# Design review: a nanobody against a Burkholderiales Cro/CI family regulator

The target was a Cro/CI family transcriptional regulator from Burkholderiales, possibly a single domain of the full protein.

Target sequence: MTSHAIDEAARILGSQVDLAKALGVSKSAVNQWKGEGRQVPAEHCPQIERLTGGQVKCEELNTEVDWAYLRTPATDVEQAAS

Starting nanobody (VHH): EVQLVESGGGLVKPGGSLRLSCAASGFELQFVVMAWFRQAPGKEREFVSAITSDGSTHYADSVKGRFTISRDNAKNSLYLQMNSLRAEDTAVYYCARQLVPGTVEIPDDYDYWGQGTLVTVSS

Predicted complex (target, then binder):
């Protein structure tokens, strides 16, 4: 699931090594995120989305975080809940 | 495979114009900083111009008003329009990529370089 998104980010930036360099992590860390049952750590997902101009989204990289909630401004959430 | 291939260099008279091109492959140039540098014989590589991912442009004082950097995202290409050329503009011009954001004027902050294209401004 997330390995396709990681591969697309790598293609946009040039390579998996370039992606790792841009994130400040090792190539082996990026490769481990592609492992079965693994996902990109939540802390790196916004940076990948920014680096790819929004073409690779946090939701494609990590499913453990409620990204929809984080994208919703607090005032909109308060109004919707009422 | 990342590649940068410059073209469009040549011999031109003072006051003339020339357009340099840089074809990028293996990455999408619109999401990184792209720049032109130049190196005259016996001199260090000198910053000419940069375009950042958000489209902001930067110029060395010596070229402001005469050179224009631009890009074509559909062709994955970077351009430098050089007008009002002077003898001191004679140099090999290099296209460069800055993947990790840093200082646009510093060559060491660029991780990929093309082979260069020669521009000669002479009477």
């Amino acid at each position: 699931m997330t390995s396709h998104a990681i591969d697309e980010a790598a293609r946009i930036l040039g390579s998996q090594v370039d992606l790792a360099k841009a994130l400040g992590v090792s190539k082996s860390a990026v490769n481990q995120w592609k492992g079965e049952g693994r996902q990109v750590p939540a802390e790196h997902c916004p940076q990948i989305e920014r680096l790819t101009g929004g073409q690779v989204k946090c939701e494609e990289l990590n499913t453990e975080v409620d990204w929809a909630y984080l994208r919703t401004p607090a005032t909109d959430v308060e109004q919707a809940a009422s | 495979e990342v590649q940068l291939v410059e073209s469009g260099g040549g011999l031109v008279k003072p006051g003339g114009s020339l357009r340099l091109s840089c074809a990028a492959s293996g990455f999408e140039l619109q999401f990184v900083v792209m720049a032109w540098f130049r190196q005259a014989p016996g001199k260090e590589r000198e910053f000419v111009s940069a375009i950042t991912s958000d489209g902001s442009t930067h110029y060395a004082d010596s070229v402001k008003g005469r050179f224009t950097i631009s890009r074509d995202n559909a062709k994955n290409s970077l351009y430098l329009q050089m007008n009002s050329l002077r003898a001191e503009d004679t140099a090999v011009y290099y296209c460069a990529r800055q993947l990790v954001p840093g200082t646009v004027e510093i060559p060491d902050d660029y991780d990929y370089w093309g082979q260069g294209t020669l521009v000669t401004v002479s009477s």

The target's site comprised the helical residues Arg11, Ile12, Leu13, Asp18, Lys21, Ala22, Leu51 and Thr52, with Gly14, Gly53 and Gln55 in loops. The binder approached it through CDR1 and CDR3. Numbering is sequential along each chain and follows no antibody scheme.

All structures and binding effects were computational predictions, with no experimental measurements behind them. Each trial mutated the parent sequence, meaning the best design up to that point.

## Trial 1: E28D

The binder's Glu28, in CDR1, formed a salt bridge with target Arg11 and met Ile12 through packing and a backbone-to-backbone hydrogen bond. E28D was predicted to diminish binding. No reliable pose emerged, but aspartate keeps the charge, so its shorter reach may have been the problem.

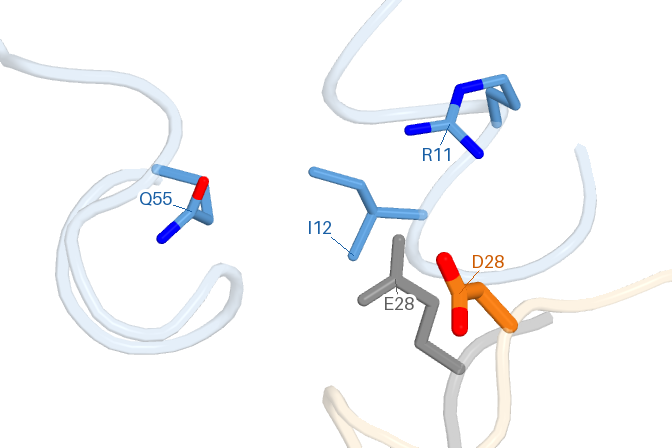
E28D near target Arg11, Ile12 and Gln55, with the old side chain gray, the new one orange and target residues blue. Throughout, dashed lines are the polar contacts of just the one model drawn; some don't hold up in repeat predictions, and the text doesn't count them.

## Trial 2: F31S+L99I

In CDR1, Phe31 packed against target Ile12, Thr52, Gly53 and Gln55; in CDR3, Leu99 lay against target Leu13, Asp18, Lys21 and Ala22. The F31S+L99I variant was a poorer predicted binder and could not be placed confidently. Lost nonpolar surface at 31, altered branching at 99, or both could have been responsible.

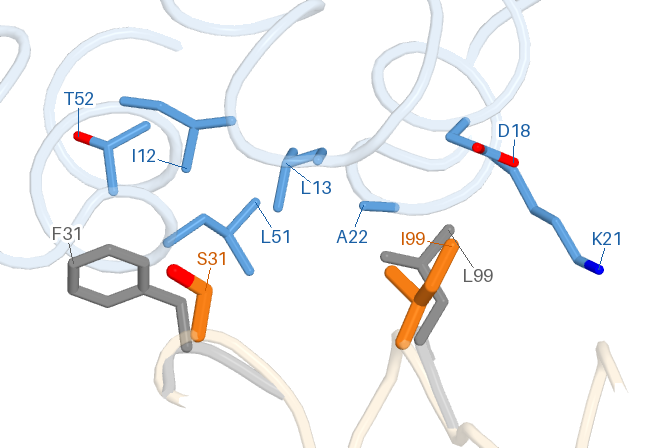
F31S+L99I overlaid on the parent's pose, near target Ile12, Leu13, Asp18 and Thr52.

## Trial 3: G26A+F31D

G26A+F31D changed CDR1's Gly26, which grazed target Arg11 and Gly14, and Phe31, which covered the target patch around Ile12 and Thr52. The pair was predicted to diminish binding, leaving the pose uncertain. Burying a carboxylate beside isoleucine was plausibly costly, although the alanine may also have contributed.

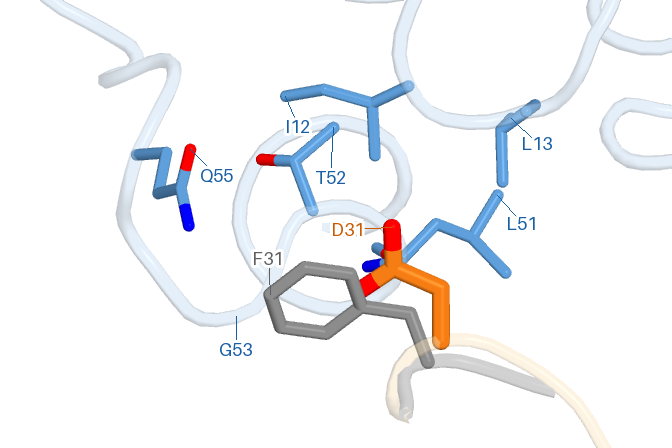
F31D overlaid on the parent's pose, near target Ile12, Thr52 and Gln55.

## Trial 4: G26Y

G26Y put a large aromatic side chain where glycine had only brushed target Arg11 and Gly14. Predicted binding was essentially unchanged, and the parent sequence was kept. Tyrosine made the same marginal contacts, suggesting an edge position with room for bulk but little to gain.

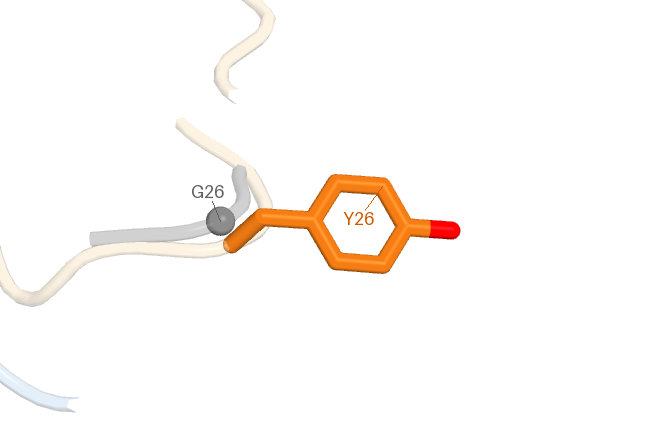
G26Y, with no target residue close enough to be drawn.

## Trial 5: F27M+L99H

F27M+L99H replaced two binder residues resting on target Leu13: Phe27 in CDR1, and Leu99, which also reached Asp18, Lys21 and Ala22. The result was a poorer predicted binder with no dependable pose. Flexible methionine or polar histidine may have covered Leu13 less well; their effects were not separated.

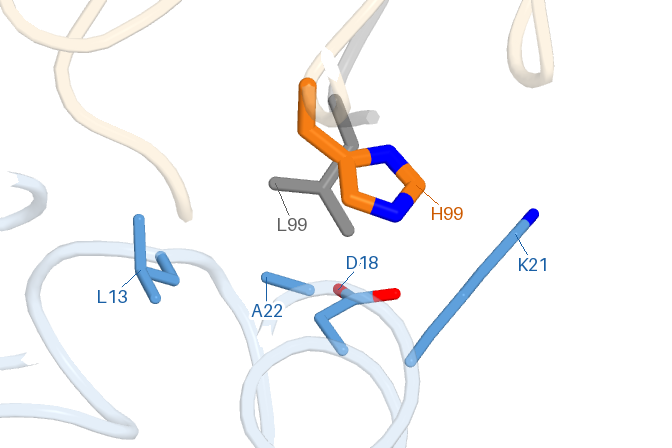
L99H overlaid on the parent's pose, near target Leu13, Asp18, Lys21 and Ala22.

## Trial 6: F31V

F31V exchanged the ring lying across target Ile12, Thr52, Gly53 and Gln55 for a small, branched side chain. It was predicted to boost binding greatly and entered the parent sequence. Val31 retained the packing on Ile12 and Thr52, while binder Glu28 gained a hydrogen bond to target Gln55. A compact hydrophobic group probably fitted this patch better and let CDR1 settle against it.

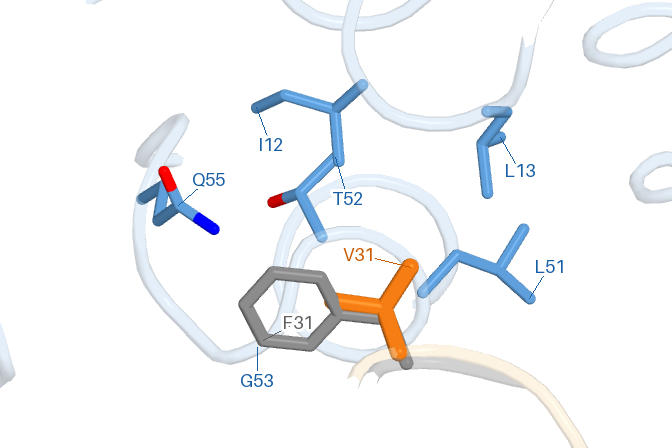
F31V near target Ile12, Thr52, Gly53 and Gln55.

## Trial 7: L99F

L99F enlarged the binder leucine that now touched target Leu13, Asp18 and Ala22. It was predicted to diminish binding sharply. The pose was unresolved, but since phenylalanine is also hydrophobic, size or shape was the likelier difficulty.

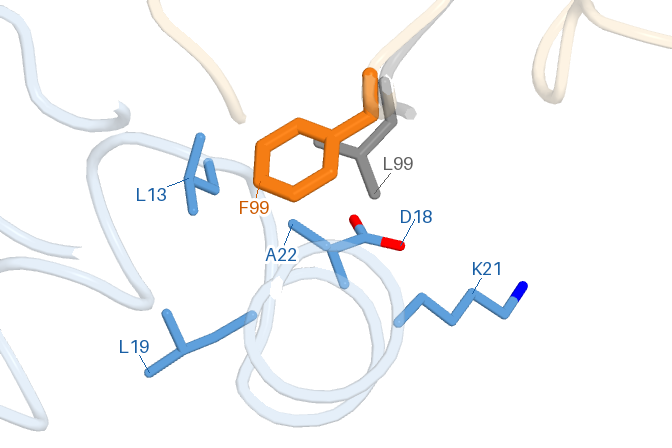
L99F overlaid on the parent's pose, near target Leu13, Asp18 and Ala22.

## Trial 8: E28Q+Q30R

E28Q+Q30R altered Glu28, which contacted target Arg11, Ile12 and Gln55, and its CDR1 neighbor Gln30, which scarcely reached Gln55. This variant was a better predicted binder, and both mutations were carried forward.

Gln28 lost the Arg11 salt bridge but kept the packing and backbone hydrogen bond with Ile12, as well as the hydrogen bond to Gln55. Arg30 lay against Gln55 and hydrogen-bonded to it. Arginine's reach may have outweighed the lost charge pair, though neither mutation was tested alone.

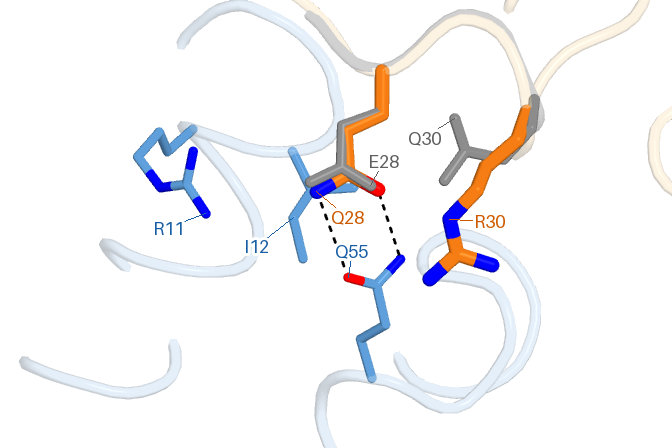
E28Q+Q30R near target Arg11, Ile12 and Gln55.

## Trial 9: L99S

In the new parent sequence, Leu99 packed against target Leu13 and Asp18. L99S gave a far poorer predicted binder whose placement was uncertain. Small, polar serine presumably could not replace leucine's nonpolar contact.

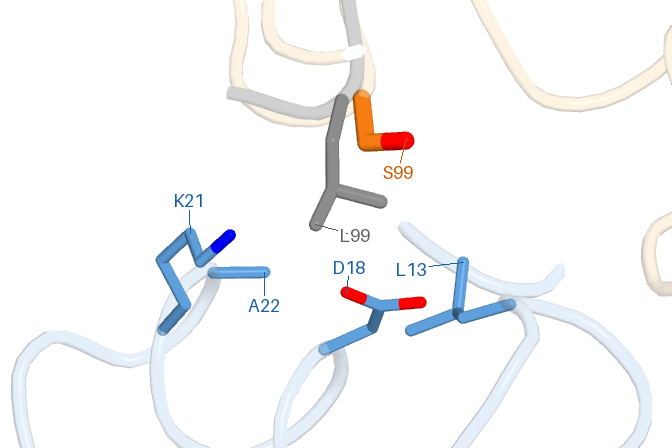
L99S overlaid on the parent's pose, near target Leu13 and Asp18.

## Trial 10: R97M

Arg97 in CDR3 formed a salt bridge with target Asp18 and a hydrogen bond to the backbone of Leu13. R97M was predicted to diminish binding severely. No trustworthy pose was obtained, but methionine has neither a charge nor a side-chain hydrogen-bond donor, which likely cost both interactions.

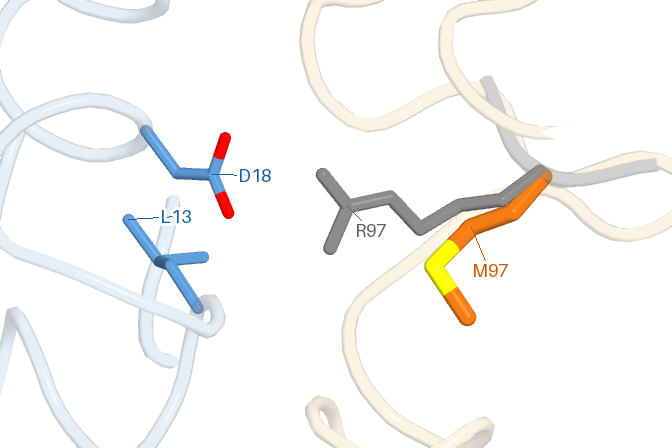
R97M overlaid on the parent's pose, near target Leu13 and Asp18.

## Trial 11: V31A

V31A trimmed the binder valine seated on target Ile12 and Thr52. The variant was a much poorer predicted binder, without a well-defined pose. Alanine was probably too small to fill the space, suggesting a limit to the benefit of shrinking this residue.

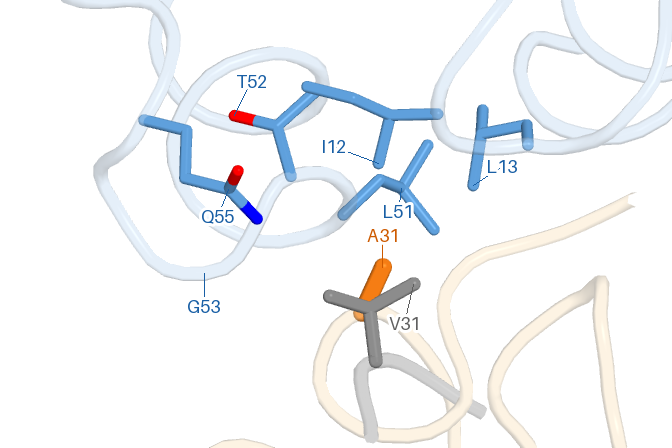
V31A near target Ile12, Leu13, Leu51 and Thr52.

## Trial 12: L99F

L99F was repeated with Gln28 and Arg30 in the binder, where Leu99 contacted target Leu13 and Asp18. It was again predicted to diminish binding greatly, and no convincing pose emerged. The CDR1 changes apparently did nothing to accommodate a ring here.

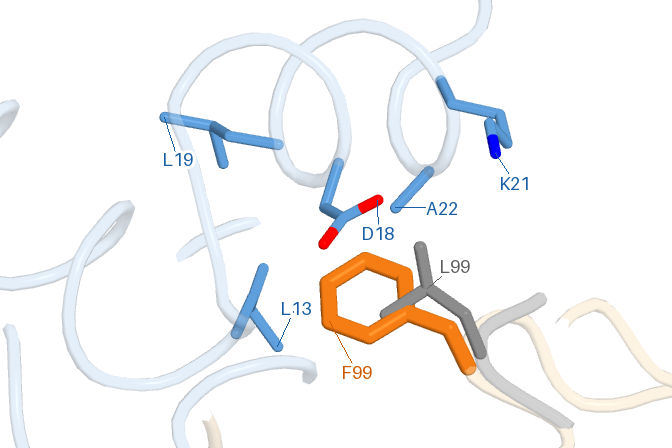
L99F overlaid on the parent's pose, near target Leu13, Asp18 and Lys21.

## Trial 13: Q28W+V100E

Binder Gln28 engaged target Ile12 and Gln55, while Val100 in CDR3 lightly touched target Lys21 and Ala22. Q28W+V100E produced a far poorer predicted binder that could not be positioned reliably. Tryptophan may have crowded CDR1, or glutamate may have been repelled by target Asp18 despite the nearby lysine; the cause was not isolated.

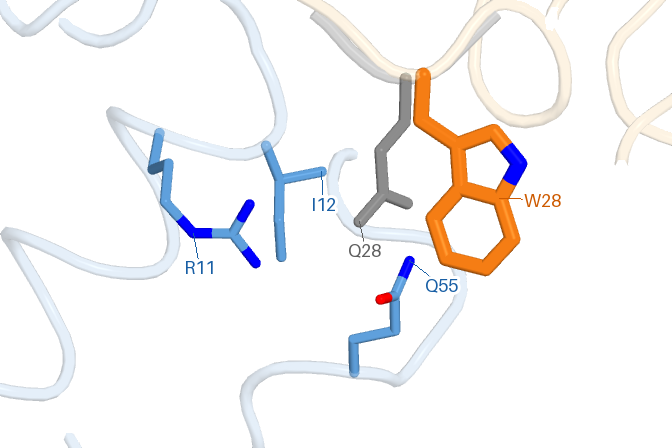
Q28W overlaid on the parent's pose, near target Arg11, Ile12 and Gln55.

## Trial 14: V31Y

V31Y returned an aromatic ring to the position where valine met target Ile12 and Thr52. It was predicted to diminish binding substantially. Although the new contacts were uncertain, this agreed with valine's advantage over phenylalanine and pointed to excess bulk.

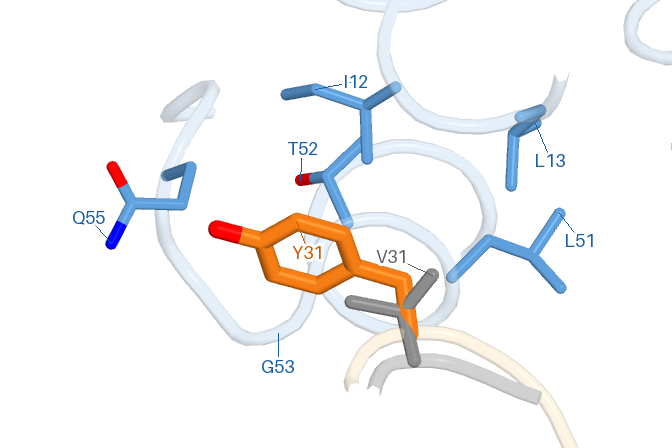
V31Y near target Ile12, Thr52, Gly53 and Gln55.

## Trial 15: R97K

R97K preserved the positive charge of the binder arginine that linked target Asp18 and the Leu13 backbone. The variant was a far poorer predicted binder with no secure pose. Charge alone seemed insufficient: lysine's single amine probably could not span both partners as arginine's broad guanidinium group did.

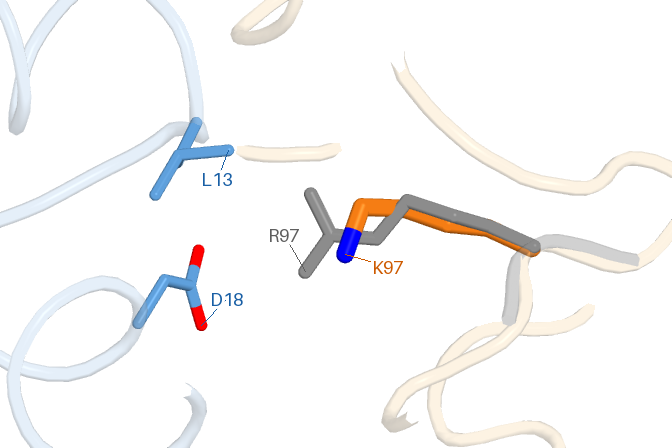
R97K overlaid on the parent's pose, near target Leu13 and Asp18.

## Trial 16: V32L

V32L lengthened a CDR1 residue that had no consistent target contact. It was predicted to boost binding and joined the parent sequence. Leu32 just reached target Leu13, and binder Leu99 regained packing against target Lys21. So light a direct contact hardly explained the gain; the longer side chain may have helped support CDR3.

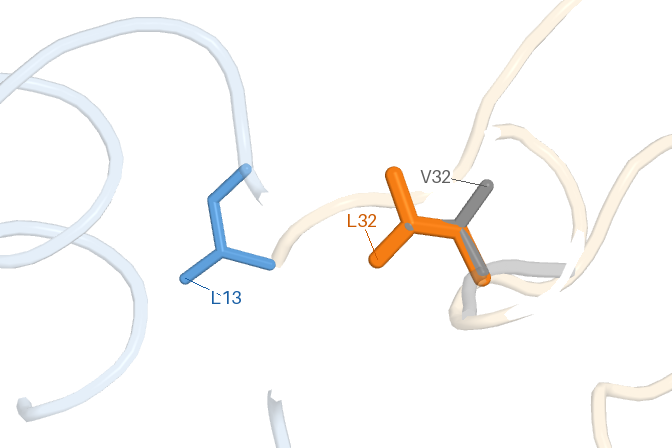
V32L near target Leu13.

## Trial 17: R97K

R97K was retried with Leu32 present and Arg97 still bonded to target Asp18 and the Leu13 backbone. Once more it was predicted to diminish binding sharply, leaving the pose in doubt. The apparent need for arginine's geometry persisted.

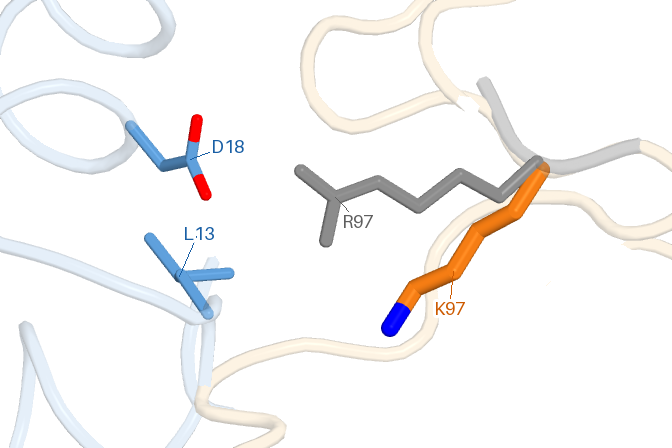
R97K overlaid on the parent's pose, beside target Leu13 and Asp18.

## Trial 18: L99W

L99W placed the largest aromatic side chain where leucine nestled among target Leu13, Asp18, Lys21 and Ala22. It yielded a much poorer predicted binder with unresolved contacts. Like phenylalanine, tryptophan was probably too bulky for this helical surface.

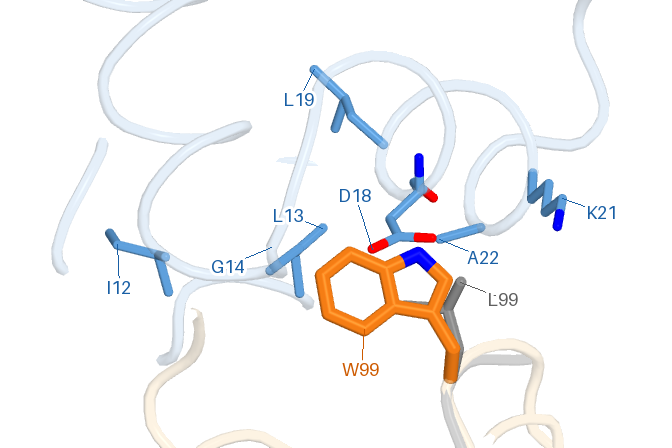
L99W overlaid on the parent's pose, near target Leu13, Asp18, Lys21 and Ala22.

## Trial 19: L99S

L99S was repeated now that Leu99 touched target Lys21 and Ala22 as well as Leu13 and Asp18. It was predicted to diminish binding greatly, and the complex could not be modelled confidently. Lost hydrophobic packing remained the likely explanation.

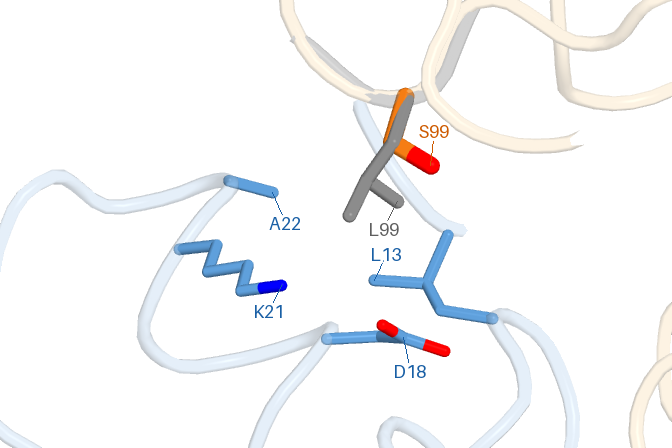
L99S overlaid on the parent's pose, near target Leu13, Asp18, Lys21 and Ala22.

## The best design and what this target wanted

The best design carried E28Q+Q30R+F31V+V32L. It was a far better predicted binder than the starting nanobody, with moderate confidence in its modelled interface.

Final sequence: EVQLVESGGGLVKPGGSLRLSCAASGFQLRVLVMAWFRQAPGKEREFVSAITSDGSTHYADSVKGRFTISRDNAKNSLYLQMNSLRAEDTAVYYCARQLVPGTVEIPDDYDYWGQGTLVTVSS

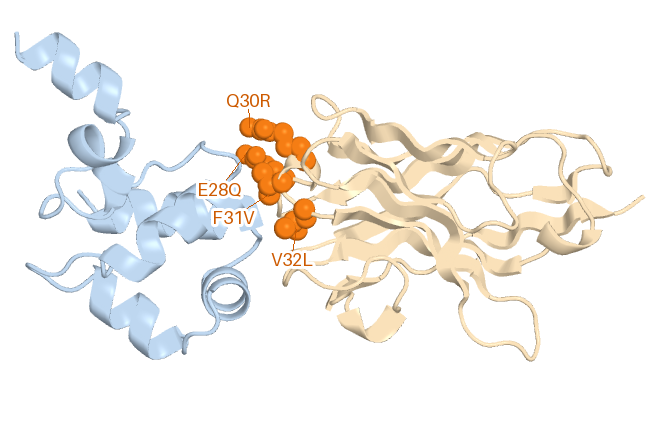
The final complex, with the target pale blue, the binder pale orange and side chains differing from the start as orange spheres.

In CDR3, the predictions favored arginine at 97 to bridge target Asp18 and the Leu13 backbone, and a medium-sized aliphatic leucine at 99 against Leu13, Asp18, Lys21 and Ala22. Binder Asp111 remained near the like-charged target Asp18 and no longer showed its initial salt bridge with Lys21, but was never mutated.

In CDR1, they favored a compact hydrophobic valine at 31 against target Ile12 and Thr52, with leucine beside it at 32. Gln28 and Arg30 together supplied hydrogen bonds to target Gln55, with Gln28 also holding the Ile12 backbone. Binder Phe27 stayed on target Leu13, though it was never varied alone.

The changes to avoid, according to the predictions, were aspartate at binder position 28, alanine or an aromatic ring at 31, lysine or methionine at 97, and serine or a large aromatic at 99. Where the interface was most sensitive, side-chain shape mattered even when charge or hydrophobicity was preserved.